Designing a minibinder against a Bacteroidota acyl-CoA thioester hydrolase

The target was an acyl-CoA thioester hydrolase from Bacteroidota: MSAVFKSKVPIQVRFNDVDIIGHVSNTVYLNYYDAGKMDYFDQVIPEIDFSGLAVVGASIKIDYLKPIFMRYNIYVETRISVLGNKSFTMEHLLINSDNGDLLSTCTAVVVCFDIKAQTSCVIPDDWRKRIIEFEGEQLIIK

The starting minibinder was: GEIFFEVYSSSGSSSFGQRLYLKLTIESEDTFSIKITVERDGREVEETLYFAADDPDYQAKVDAAIDELMAELN

Computed backbone of the complex, before any changes:
Amino acid sequence: MSAVFKSKVPIQVRFNDVDIIGHVSNTVYLNYYDAGKMDYFDQVIPEIDFSGLAVVGASIKIDYLKPIFMRYNIYVETRISVLGNKSFTMEHLLINSDNGDLLSTCTAVVVCFDIKAQTSCVIPDDWRKRIIEFEGEQLIIK
Amino acid sequence: GEIFFEVYSSSGSSSFGQRLYLKLTIESEDTFSIKITVERDGREVEETLYFAADDPDYQAKVDAAIDELMAELN
Repeated sequence: MSAVFKSKVPIQVRFNDVDIIGHVSNTVYLNYYDAGKMDYFDQVIPEIDFSGLAVVGASIKIDYLKPIFMRYNIYVETRISVLGNKSFTMEHLLINSDNGDLLSTCTAVVVCFDIKAQTSCVIPDDWRKRIIEFEGEQLIIK
Repeated sequence: GEIFFEVYSSSGSSSFGQRLYLKLTIESEDTFSIKITVERDGREVEETLYFAADDPDYQAKVDAAIDELMAELN
């Protein structure tokens, strides 16, 4: 069964994103994926900014499939694919909206972090409930 | 705002068909490391950078290492 992405955010390619050769620089893709991540949390857990907790990227894997040029219309799709006890896996697709080309993919492991204790912590029950409700049957729960 | 690992680049070469993998590890209360792996066509290069927890330049150092590793696989 193909994965379903319910979160989609348009990305504006900016002049400073593009190198002298004319493509978006590889590390800028991380900023696009961060925008997707922020949009996802704004939609699914709008109170995520409550005190003492943060989400920390523990690992990121990016496949660079096709170049992005300045005049491209692009968007990022985001979902959570795996929900663990203290971490979750986010999947992102970076797509050319004009022709549907898949330009890049990203898989990120994100850890719930207690800022005061300086350590990982269990994902709050209300976050878990919202993620499960949003992703539905495709979510792998560990 | 949120707190998470971020990597920024001021410029760099683009190499399609490459895969970037970053992994952050907290080594102690005073240090962390970032392992950078770049892969293309079954070839892999990697480097691990170690930082003091309060290093203000770690992102620029990581960006430079990404660019260097990606150029190595071209």

Every structure and binding effect described here was predicted by computer, not measured.

Step 1. E2P/E6N was predicted to be beneficial and became the parent, the design on which further substitutions were made. The starting binder had no reliable placement on the target, and this one did. Neither new loop residue touched the target consistently, so their contacts did not explain the gain.

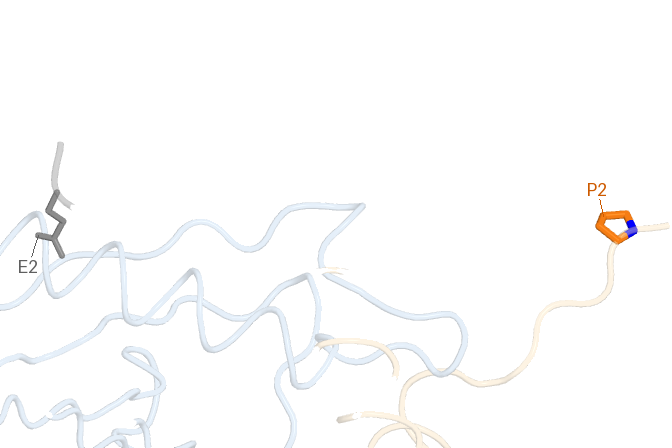
E2P, with the old binder overlaid on the new pose and no target residue near enough to draw; close-ups show old side chains in gray, new ones in orange and target residues in blue. Here and below, any dashes link polar atoms that lie close in one sampled model; some don't hold up in repeat predictions, and the text doesn't count them.

Step 2. L22A was neutral in the prediction, and the parent stayed. In the binder's first strand, alanine lost leucine's contact with target L30 but kept the backbone hydrogen bond to target I60, while binder K23 picked up target S59. The large side chain seemed dispensable here.

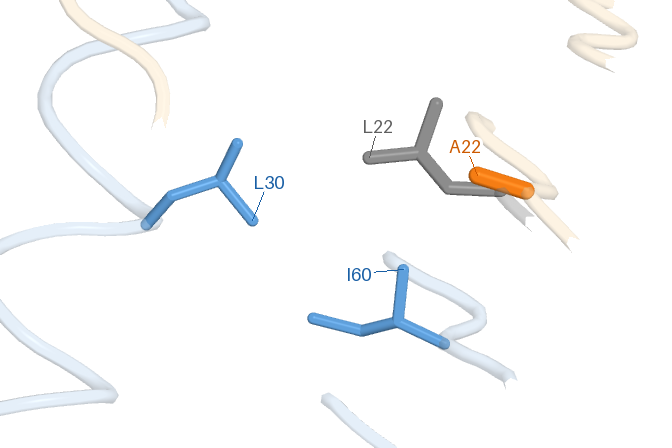
L22A with target L30 and I60.

Step 3. L22Y/Q59N came out behind in the prediction, and the binder could no longer be placed with confidence. Tyrosine may have been too bulky beside target L30 and I60. Binder Q59, in the helix, had no steady target contact, but its replacement could also have contributed.

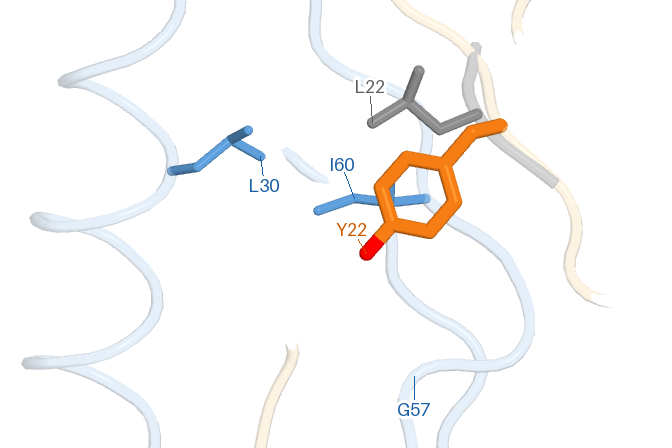
L22Y with target L30, G57 and I60.

Step 4. Q18F/L20G was predicted to be strongly deleterious, leaving the pose uncertain. Both strand residues had made backbone hydrogen bonds, Q18 to target Y64 and L20 to target I62, against which the leucine also rested. Glycine removes that hydrophobic contact and tends to loosen strands, a plausible but unisolated cause.

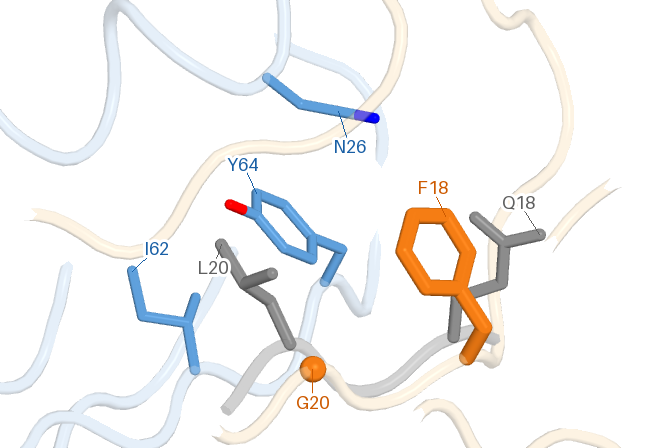
Q18F/L20G with target N26, I62 and Y64.

Step 5. F16P gave a predicted loss, with no dependable pose. The loop phenylalanine had lain against target Y64, K66 and P67, and this parent may have relied on that contact to stay in place.

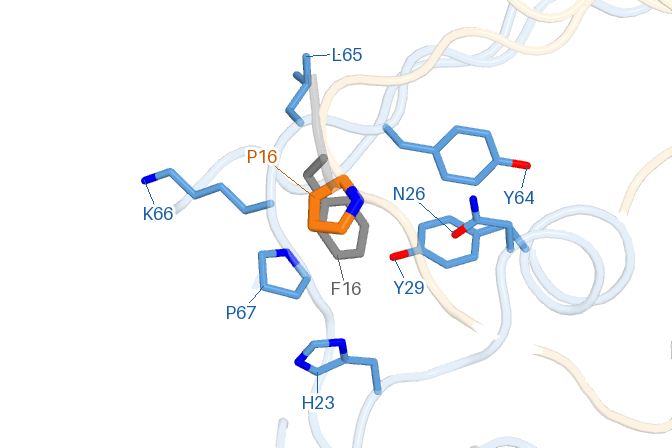
F16P with target H23, N26, Y29, Y64, L65, K66 and P67.

Step 6. L22V/I66K was deleterious in the prediction, and the placement again became unreliable. Binder I66, in the helix, had leaned on target T27. Since position 22 had tolerated alanine, putting a charge at that contact was the likelier culprit, though valine was not tested alone.

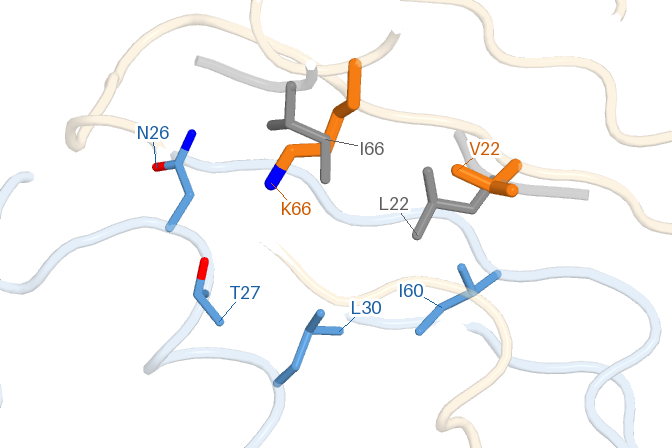
L22V/I66K with target N26, T27, L30 and I60.

Step 7. V7F/D63A came out ahead in the prediction and was carried forward. Where valine had made no lasting contact, the loop phenylalanine reached target L30, and its backbone hydrogen-bonded to target N31. Binder position 63 touched target T27 before and after. Covering an exposed leucine probably helped, but so might removing a charge.

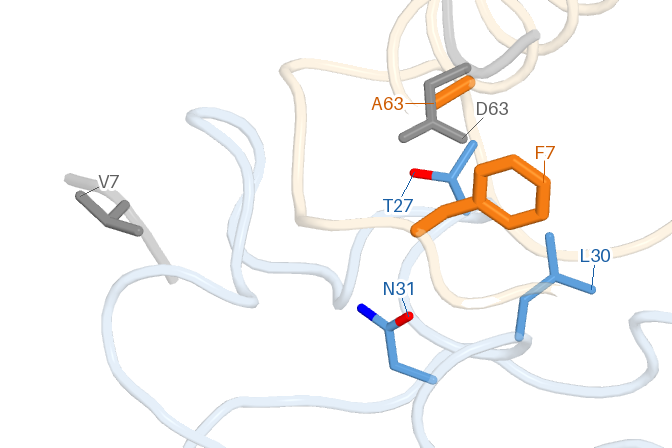
V7F/D63A with target T27, L30 and N31, the old binder overlaid on the new pose.

Step 8. S10H/M70I was predicted to be neutral and was not kept. Neither residue at binder position 10 engaged the target steadily. In the helix, isoleucine kept methionine's contact with target N26 but lost Y64, which binder Q18 and L20 now touched, perhaps in compensation.

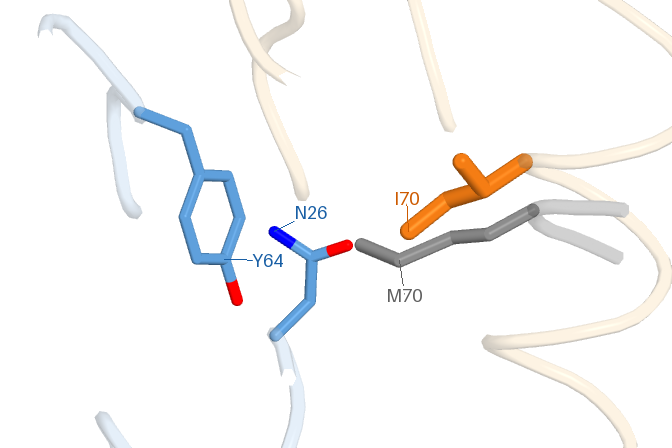
M70I with target N26 and Y64.

Step 9. G1N/F7L left the prediction about level, so the parent remained. The binder's first residue lost only a faint brush with target F50. Leucine preserved both of F7's interactions, with target L30 and N31, suggesting that a hydrophobic side chain could serve without a ring.

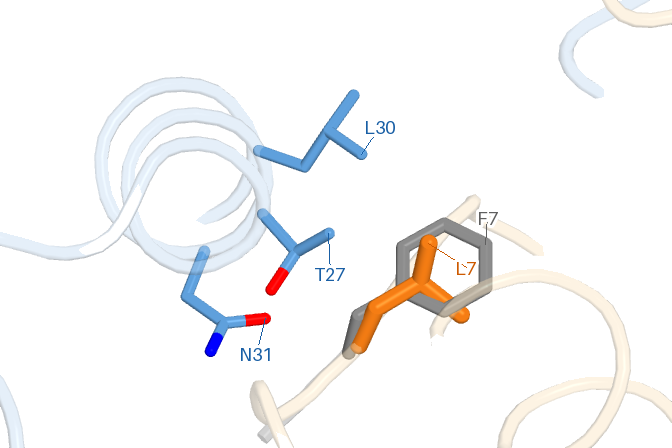
F7L with target T27, L30 and N31.

Step 10. S9G/S14P brought a predicted gain and became the parent. S14 had only grazed target N26, whereas proline nestled against N26, Y29 and Y64. Glycine gave up S9's faint contacts. Nearby, binder G12 gained backbone hydrogen bonds to target N26, and S13 one to target D19. This apparently outweighed losing the contacts of binder F4, F7 and A63 with target V55, N31 and T27, respectively. Flexible glycine and rigid proline may together have reshaped the loop.

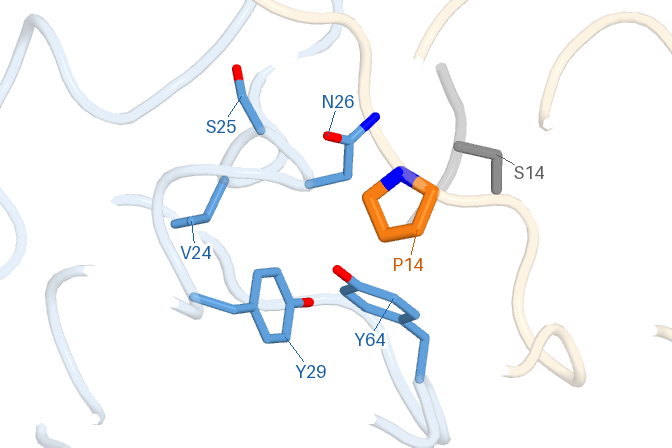
S14P with target V24, S25, N26, Y29 and Y64.

Step 11. S13G/L22W produced a large predicted loss. Glycine kept the backbone bond to target D19 but lost serine's side-chain bond to it and the contact with target H23. Tryptophan matched leucine's contacts with target I60. The visible damage was thus at position 13, although tryptophan's bulk could also have mattered.

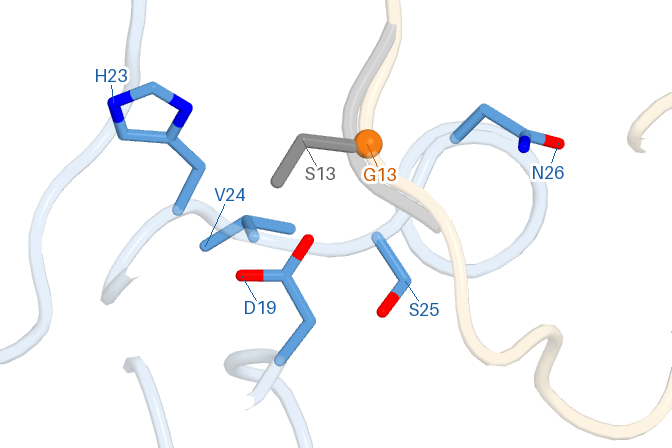
S13G with target D19, H23, V24, S25 and N26.

Step 12. F16Y/K23L came out even in the prediction and was set aside. Tyrosine still covered target Y64 through P67 and added a hydrogen bond to target H23, while leucine sat more firmly on target S59. Extra contacts did not guarantee a gain.

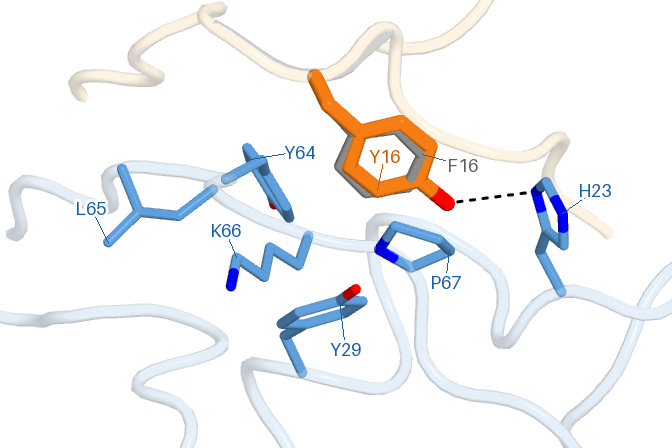
F16Y with target H23, Y29, Y64, L65, K66 and P67.

Step 13. F7Y/L22Q fell behind in the prediction, despite a new hydrogen bond from binder S11 to target N26. Tyrosine still met target L30. Glutamine kept the backbone bond to target I60 but no longer packed against it. Both substitutions brought polar groups toward hydrophobic residues, and either could have been costly.

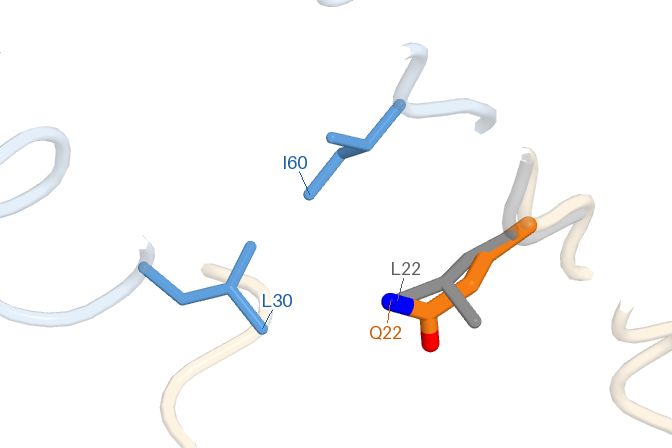
L22Q with target L30 and I60.

Step 14. F7W/I66M was predicted to be neutral, leaving the parent in place. Tryptophan kept target L30, added T27 and restored the backbone bond to N31, while methionine touched T27 as isoleucine had. Both positions appeared to accept more than one hydrophobic shape.

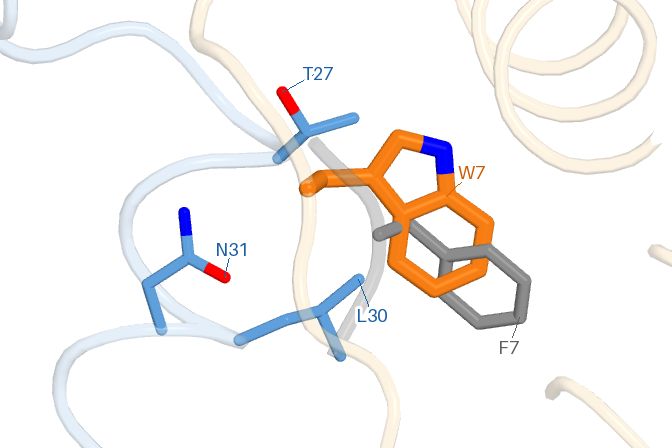
F7W with target T27, L30 and N31.

Step 15. P14D was predicted to be deleterious. Aspartate lost proline's hold on target N26, Y29 and Y64, and binder G12 and S13 lost some of their bonds to target N26 and D19. A new bond from binder S15 to N26 did not compensate. This single substitution suggested that proline both filled an aromatic patch and organized the loop.

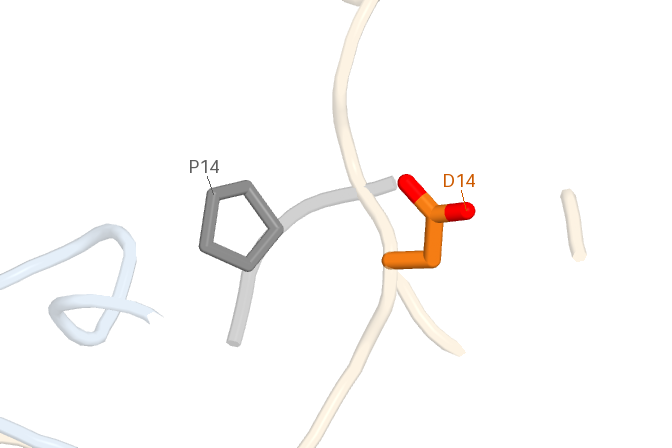
P14D, with the old binder overlaid on the new pose and no target residue near enough to draw.

Step 16. F16P came out ahead in the prediction and was kept, reversing its result in step 5. Proline only skimmed target Y64, L65 and P67, where phenylalanine had lain closely, while binder F4 regained target V55 and K23 settled on target S59. With P14 now anchoring the loop, stiffness may have been worth more than the ring, although other substitutions also separated the two parents.

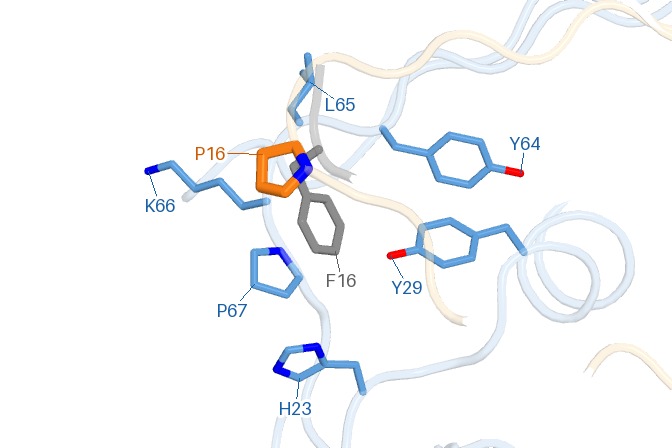
F16P with target H23, Y29, Y64, L65, K66 and P67.

The best design overall carried E2P/E6N/V7F/S9G/S14P/F16P/D63A, had a confidently modelled interface and came out far ahead of the start in the prediction: GPIFFNFYGSSGSPSPGQRLYLKLTIESEDTFSIKITVERDGREVEETLYFAADDPDYQAKVAAAIDELMAELN

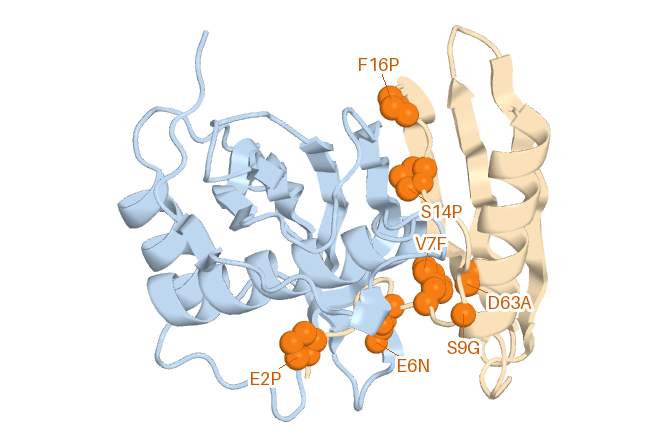
The final complex, with the target in pale blue, the binder in pale orange and the side chains that differ from the start as orange spheres.

The predictions favored a binder that paired with the target's strand through its backbone: binder positions 17, 18, 20, 22 and 24 bonded along target A58 to Y64, and I3 bonded to V55 and G57. Side chains covered this framework, with binder L20 on target I62 and Y64, R19 in a salt bridge with target D63, and F4 and F5 against the target's helix and strand, though the last three were never varied. Position 22 accepted leucine or alanine, and target L30 suited a hydrophobic residue at binder position 7, whether phenylalanine, leucine or tryptophan.

Around target N26, the predictions favored a well-shaped binder loop, with P14 against target Y29 and Y64, G12 bonding to N26, and S13 offering a hydroxyl to D19. Proline at 16 helped only in the later background. The clearest thing to avoid was aspartate at 14. On the weaker evidence of paired substitutions, the predictions also disfavored glycine at 13 or 20, aromatic or polar residues at 22, and lysine at 66.